# Redesigning a helical minibinder against a DUF465 domain-containing protein

The difficulty of this site is its mixture of chemistry. The target, a DUF465 domain-containing protein from Bradyrhizobium, offers a helical surface where arginines and glutamates crowd around small greasy patches. A binder must pair those charges and still cover the patches without forcing bulk into tight places. The complexes and the binding effects described here were all computed, and only experiments could confirm them.

Target sequence: MDRTSIYDELSRVEREVVAAERQLAEQERLVLDLKREGQPIASAEKELERLRERQRQRDQDRQRLLSLLQP

Starting minibinder, 82 residues: MSEDLAKLLKEMKKEIKKLFLEMIKGSKTEEVKEAIYRGRRRVLKELEAAAKDPNSLEKLQELYKYAFIQLEAWEELLKEEE

The predicted pose of the binder on its target:
Amino acid sequence: MDRTSIYDELSRVEREVVAAERQLAEQERLVLDLKREGQPIASAEKELERLRERQRQRDQDRQRLLSLLQP
Amino acid sequence: MSEDLAKLLKEMKKEIKKLFLEMIKGSKTEEVKEAIYRGRRRVLKELEAAAKDPNSLEKLQELYKYAFIQLEAWEELLKEEE
């Protein structure tokens, strides 16, 4: 895989990572708001953990692509 | 780490911090600000790790180029909020 192709993939993955960081921040806020209102939080916490796991998977993909840039 | 490489890393980190600060100032919600802060931390850690590599100059230059790809992704997100 040439360097141009690696950077194209990194650009695509990075747009996904950035969108997910926003989702994570929004979901974290939702959990905090539910706690403040005395509402059940189990469903929101489960979704937060799902988002965190998907982001860890994207981070692994990023790290593999970055390793291909090493001389 | 050579003194020249340490100076280069310092200048790269300074530029990255400056650019991330402008995006944080321009963001509209605390959620987006927190997300951008996390992104900045990631970029800075990547540059620091690259500086420790045996081929550190080339690795650092590659990750600096990647850092701007990350900044462009954040800029695109912020433009969508407008």

The starting design met the target with its second and third helices. Helix 2 supplied mostly charged residues, while helix 3 combined greasy residues such as Ile69, Trp74 and Leu77 with polar ones. Each mutant below was compared with the parent, meaning the best design so far.

1. The first mutation was A35H, in helix 2 of the binder. Ala35 packed against the target's Glu21. Mutant A35H; the predicted target binding was greatly diminished, and the parent stayed. The model could not place this complex with confidence, so there were no new contacts to read. Histidine is much larger than alanine, and the spot may not have had room for it.

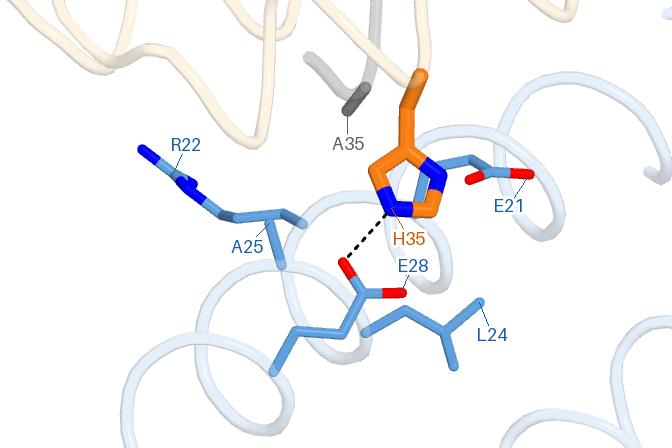
Close-up of A35H, old side chain gray and new one orange, with the target's Glu21, Arg22, Leu24, Ala25 and Glu28 in blue. Throughout, dashed lines are the polar contacts of just the one model drawn; a bond that most other predictions lack is treated as absent in the text.

2. Two helix 3 mutations came together, Q70K and E81Q. Gln70 packed on the target's Glu14, and Glu81 formed a salt bridge with its Arg22. Following Q70K and E81Q, the complex with the target was predicted to be far less stable, and the parent was kept. No reliable pose emerged. Losing the negative charge opposite Arg22 may have contributed, but the pair does not show which mutation mattered.

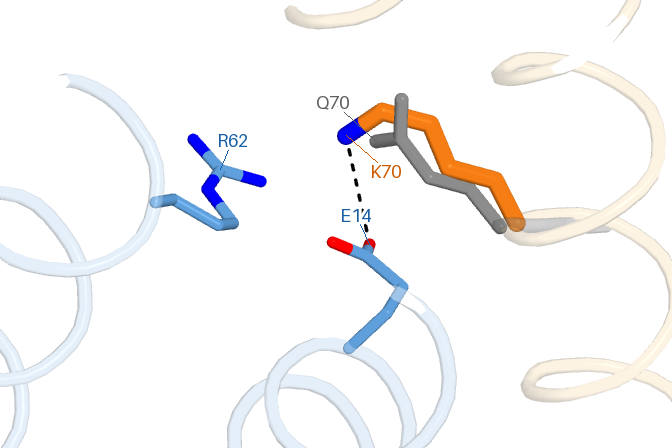
Close-up of Q70K, with the target's Glu14 and Arg62.

3. The next mutant carried E81A alone, removing the side chain that bridged to the target's Arg22. Upon E81A, the complex with the target was predicted to form far less readily, and the parent was unchanged. Again the modelled complex was too uncertain to interpret. Alanine has no charge to offer Arg22, which is the likeliest reason.

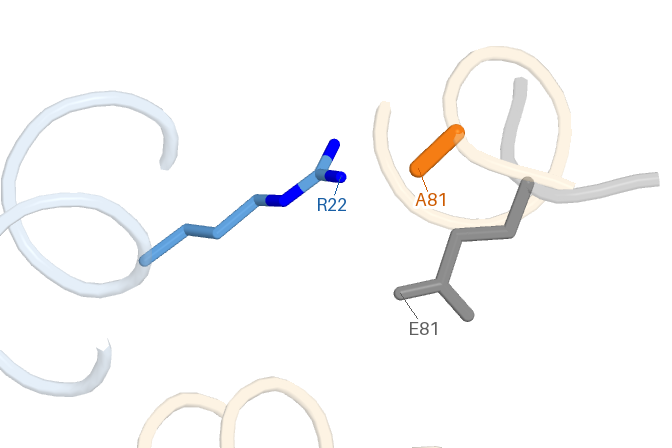
Close-up of E81A, with the target's Arg22.

4. I69H changed a greasy helix 3 residue that packed on the target's Tyr7 and Ser11. In silico, the I69H variant's affinity declined relative to the parent, which therefore stayed. His69 still touched Tyr7 but no longer Ser11. Elsewhere, the binder's Glu46 gained a hydrogen bond to Gln63 and its Tyr66 packed on Glu14. Histidine is more polar than isoleucine, so it probably suited this packing role less well.

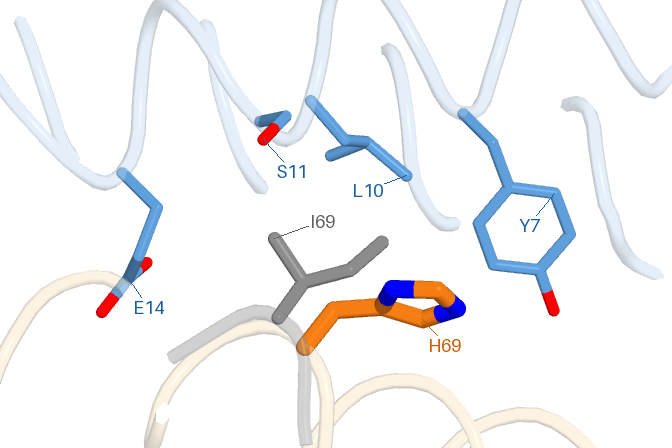
Close-up of I69H, with the target's Tyr7, Leu10, Ser11 and Glu14.

5. This mutant joined R42K in helix 2 with Y66A in helix 3. Arg42 made a salt bridge with the target's Glu21 but also lay against Arg62, a like charge. Tyr66 packed on Leu10 and Leu66 and hydrogen-bonded to Glu14 and Arg62. Mutant R42K, Y66A; the predicted target binding was greatly enhanced, and this design became the parent. Lys42 now bridged to both Glu21 and Asp59, while Ala66 made only faint contact. Binder residues Glu46 and Gln70 gained hydrogen bonds to Gln63 and Glu14, and Ile69 exchanged Tyr7 for Glu14. Ala73 lost its packing on Glu14. The extra salt bridge may have helped, but the two mutations were never separated.

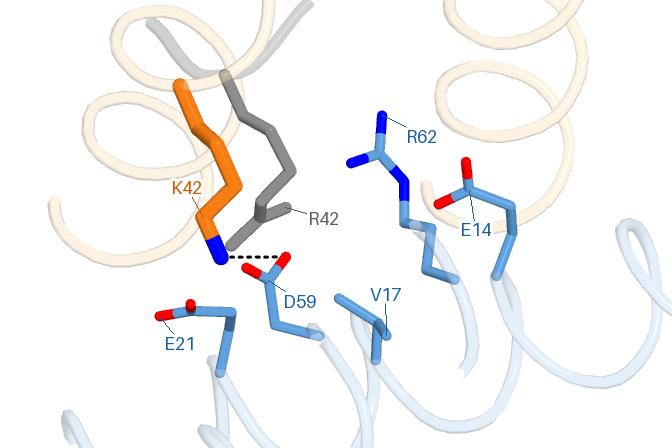
Close-up of R42K, with the target's Glu14, Val17, Glu21, Asp59 and Arg62.

6. E46D in helix 2 was combined with L77F in helix 3. Glu46 had a salt bridge with the target's Arg62 and a hydrogen bond to Gln63, with the like charge of Asp59 nearby. Leu77 packed on Val18, Ala19 and Arg22. Following E46D and L77F, the complex with the target was predicted to be less stable, and the parent remained. Asp46 kept both bonds and Phe77 kept all three neighbors. Ile69 gained Tyr7 and Leu10, Gln70 lost Val18, and Ala73 exchanged Val18 for Glu14. These contacts do not explain the decline.

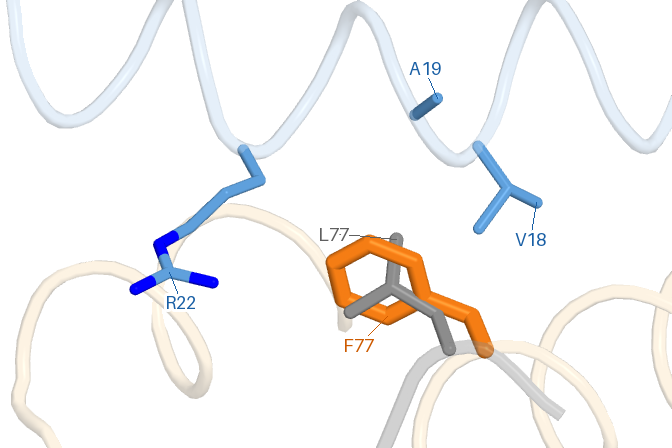
Close-up of L77F, with the target's Val18, Ala19 and Arg22.

7. Two charged helix 2 residues were replaced together, by E31Q and R38F. Glu31 packed on the target's Ala25, Glu26 and Arg29 and made a salt bridge with Arg29; Arg38 made one with Glu28. Upon E31Q and R38F, the complex with the target was predicted to form far less readily, so the parent was retained. The model gave no trustworthy pose. Neither new side chain carries a charge, so both salt bridges would be lost, though the share of each is unknown.

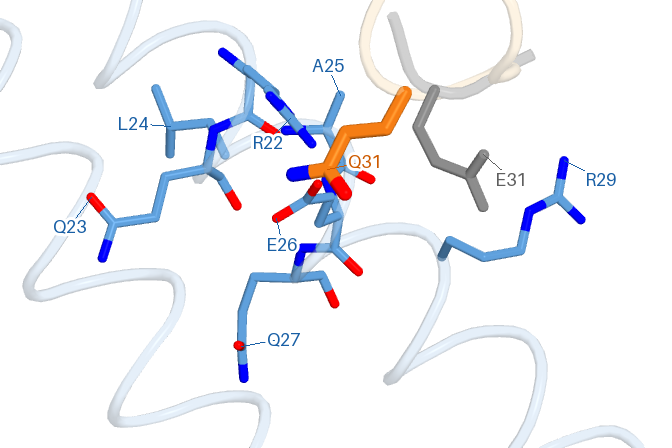
Close-up of E31Q, laid onto the earlier design's pose, with the target's Arg22, Gln23, Leu24, Ala25, Glu26, Gln27 and Arg29.

8. E46D was then made by itself, at the residue bonded to the target's Arg62 and Gln63. In silico, the E46D variant's affinity was about on par with the parent, which was kept. Asp46 preserved both bonds and also packed on Leu66. Glu62 gained a hydrogen bond from its backbone to Tyr7, and Ile69 gained Tyr7 and Leu10. Aspartate has the same charge as glutamate, which probably explains the tolerance. The earlier decline with L77F therefore points toward Phe77 or the combination.

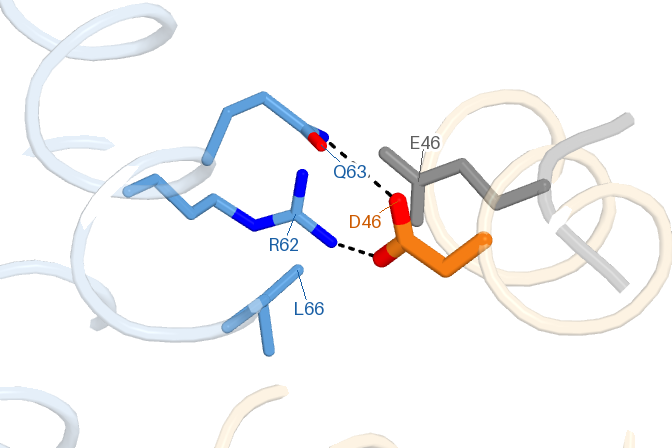
Close-up of E46D, with the target's Arg62, Gln63 and Leu66.

9. E81Y returned to the end of helix 3, where Glu81 packed on the target's Arg22 and formed a salt bridge with it. Mutant E81Y; the predicted target binding was greatly diminished, and the parent stayed. No dependable pose was found. Tyrosine adds an aromatic ring but no negative charge, so, as with E81A, the missing partner for Arg22 is the likely cause.

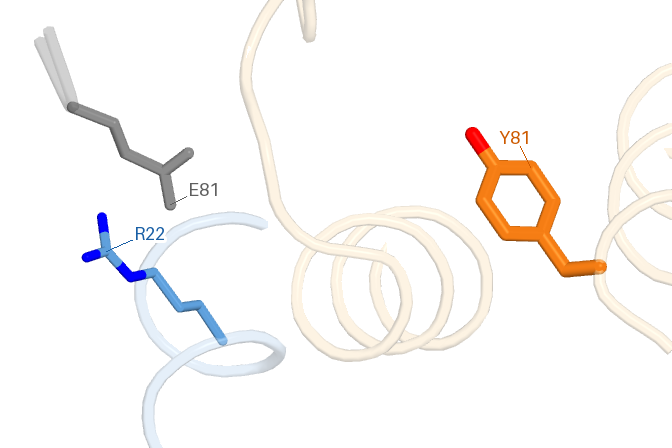
Close-up of E81Y, laid onto the earlier design's pose, with the target's Arg22.

10. V32S changed a helix 2 residue that packed on the target's Arg22. Following V32S, the complex with the target was predicted to be more stable, and this design became the parent. Ser32 scarcely met Arg22, but Ala35 now packed there, and Ile69 reached Tyr7 and Leu10. Trp74 lost its contact with Glu21. A small, polar side chain may simply sit more comfortably than valine beside a charged arginine.

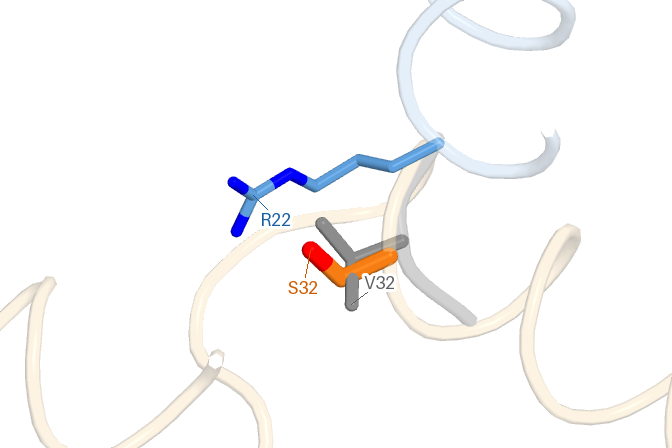
Close-up of V32S, with the target's Arg22.

11. E62I replaced a charged helix 3 residue. Glu62 had a salt bridge with the target's Arg3, a hydrogen bond to Tyr7 and packing on Leu69. Upon E62I, the complex with the target was predicted to form more readily, and the mutant became the parent. Ile62 packed on Leu69 and Gln70, giving up the polar bonds, while Lys42 came near the like charge of Arg62. Isoleucine is probably a better match than glutamate for greasy Leu69.

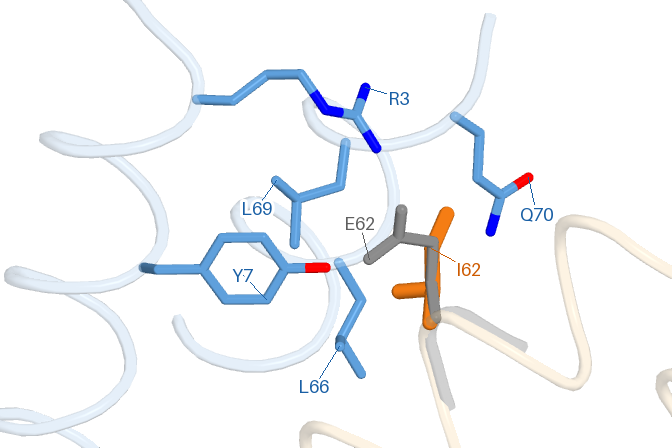
Close-up of E62I, with the target's Arg3, Tyr7, Leu66, Leu69 and Gln70.

12. K59S and A66R were made together in helix 3. Lys59 packed on the target's Gln70, and Ala66 only grazed Leu10, Glu14 and Leu66. In silico, the K59S, A66R variant's affinity declined relative to the parent, which stayed in place. Ser59 hydrogen-bonded to Gln70. Arg66 packed on Leu10, Arg62 and Leu66 and made a salt bridge with Glu14. Arg38 lost its packing on Glu21, and Glu46 its hydrogen bond to Gln63. Repulsion between Arg66 and Arg62 may have offset the gains, but the mutations were not tested apart.

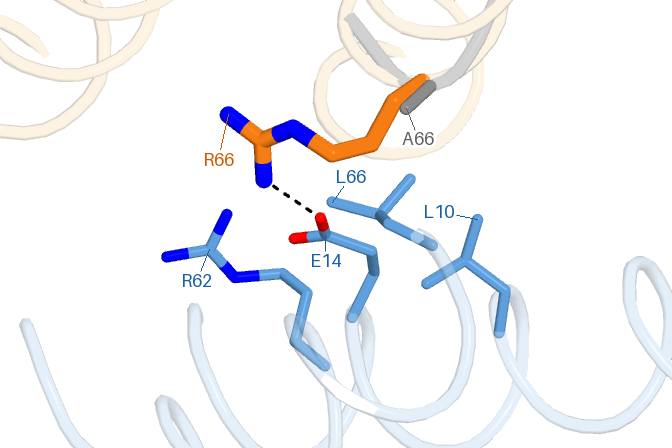
Close-up of A66R, with the target's Leu10, Glu14, Arg62 and Leu66.

13. K65Q altered a helix 3 lysine that packed on the target's Tyr7. Mutant K65Q; the predicted target binding was largely preserved, and the parent was kept. Gln65 still packed on Tyr7 and added a hydrogen bond to it, while Gln70 lost its packing on Glu14. Lys65 had no salt bridge to lose, which may be why its charge was dispensable.

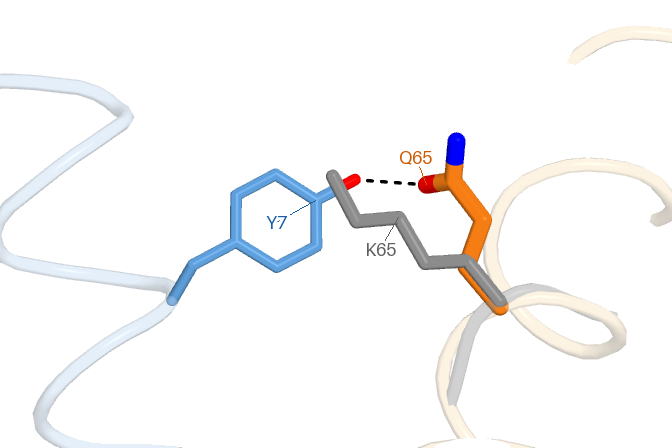
Close-up of K65Q, with the target's Tyr7.

14. L77R placed a charge where Leu77 packed on the target's Val18, Ala19 and Arg22. Following L77R, the complex with the target was predicted to be less stable, and the parent stayed. Arg77 touched the same three residues, while Gln70 lost Val18 and Ala73 lost Glu14. The new positive charge lay close to that of Arg22, and their repulsion is a plausible reason.

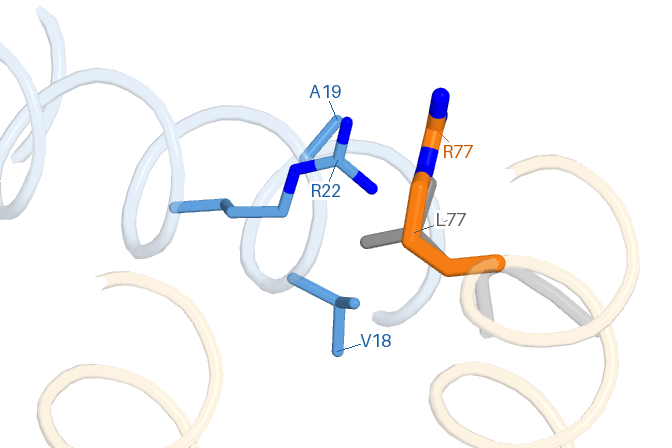
Close-up of L77R, with the target's Val18, Ala19 and Arg22.

15. A35M in helix 2 was paired with E76D in helix 3. Ala35 packed on the target's Glu21 and Arg22, and Glu76 made slight contact with Arg15. Upon A35M and E76D, the complex with the target was predicted to form far less readily, and the parent remained. Met35 packed on Arg22 and Ala25, and Asp76 gained a salt bridge with Arg15. Trp74 packed on Glu21, and the Glu31 side chain hydrogen-bonded to the backbone of Glu26. However, Glu31 lost packing on Glu26 and Arg29, and Arg38 lost packing on Glu21. Methionine's bulk may be to blame, as with A35H, though E76D cannot be excluded.

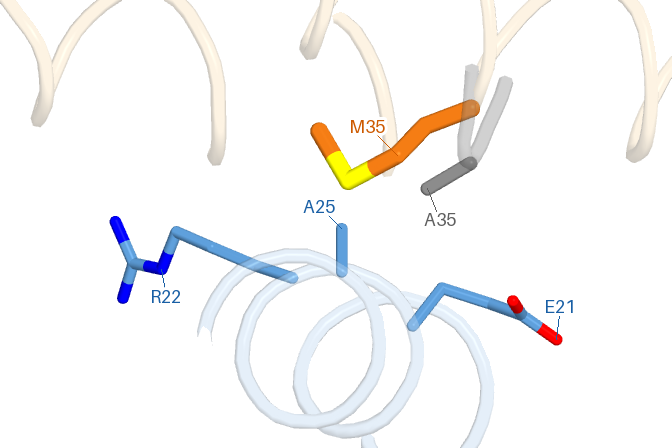
Close-up of A35M, with the target's Glu21, Arg22 and Ala25.

16. R38F was now made alone. Arg38 packed on the target's Glu21 and made salt bridges with Glu21 and Glu28. In silico, the R38F variant's affinity was about on par with the parent, which was retained. Phe38 kept only the packing on Glu21, and the contacts do not show why losing two salt bridges cost so little. The result shifts suspicion for the earlier double mutant toward E31Q, although the parent had changed in between.

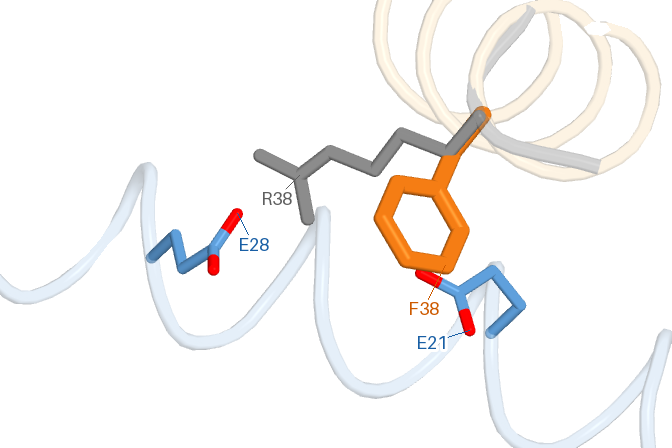
Close-up of R38F, with the target's Glu21 and Glu28.

17. Q70N shortened a helix 3 side chain that hydrogen-bonded to the target's Glu14 and packed on Glu14 and Val18. Mutant Q70N; the predicted target binding was about preserved, and the parent was not replaced. Asn70 kept the hydrogen bond and packing on Glu14 but lost Val18. Asparagine carries the same amide group, which probably accounts for the similar result.

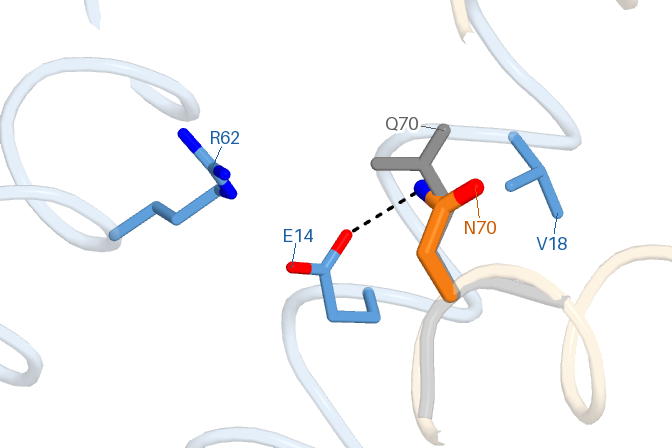
Close-up of Q70N, with the target's Glu14, Val18 and Arg62.

The best design overall was the parent left by E62I. It carried R42K, Y66A, V32S and E62I, and its predicted binding was far better than that of the starting design.

Final design: MSEDLAKLLKEMKKEIKKLFLEMIKGSKTEESKEAIYRGRRKVLKELEAAAKDPNSLEKLQILYKAAFIQLEAWEELLKEEE

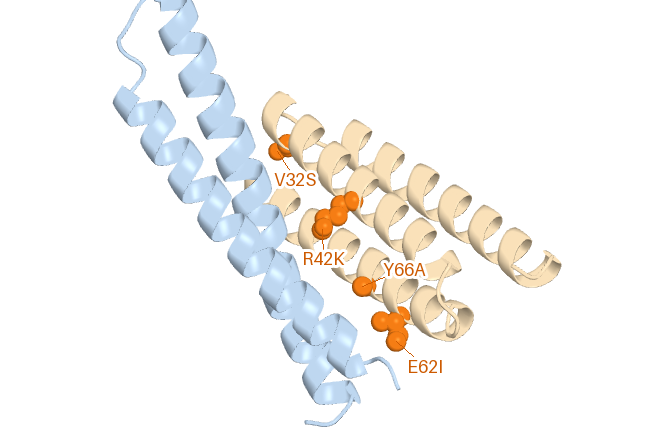
The whole final complex, target pale blue and binder pale orange, with the side chains that differ from the start as orange spheres.

**What this target wants from a binder**

The predictions favor a negative charge at binder position 81, facing the target's Arg22: alanine and tyrosine each failed there alone, and glutamine failed in a pair. An acid at 46 serves Arg62 and Gln63, and either glutamate or aspartate will do. Glutamate at 31, opposite Arg29, looks worth keeping, though its replacement was tested only alongside R38F.

Position 35 favors small alanine; histidine was strongly disfavored, as was methionine in a pair. Serine was preferred to valine at 32. Greasy side chains suit 62, near Leu69, and 69, near Tyr7 and Ser11. Leucine suits 77, where arginine did worse and phenylalanine probably did too. Lysine at 42 with alanine at 66 was a strong combination, but their separate merits are unknown, and arginine at 66 did worse when joined with K59S.

Positions 38, 65 and 70 tolerated the single changes tried, with an amide at 70 keeping the link to Glu14. The main things to avoid are extra bulk at 35, a lost acid at 81, and a new positive charge beside Arg22.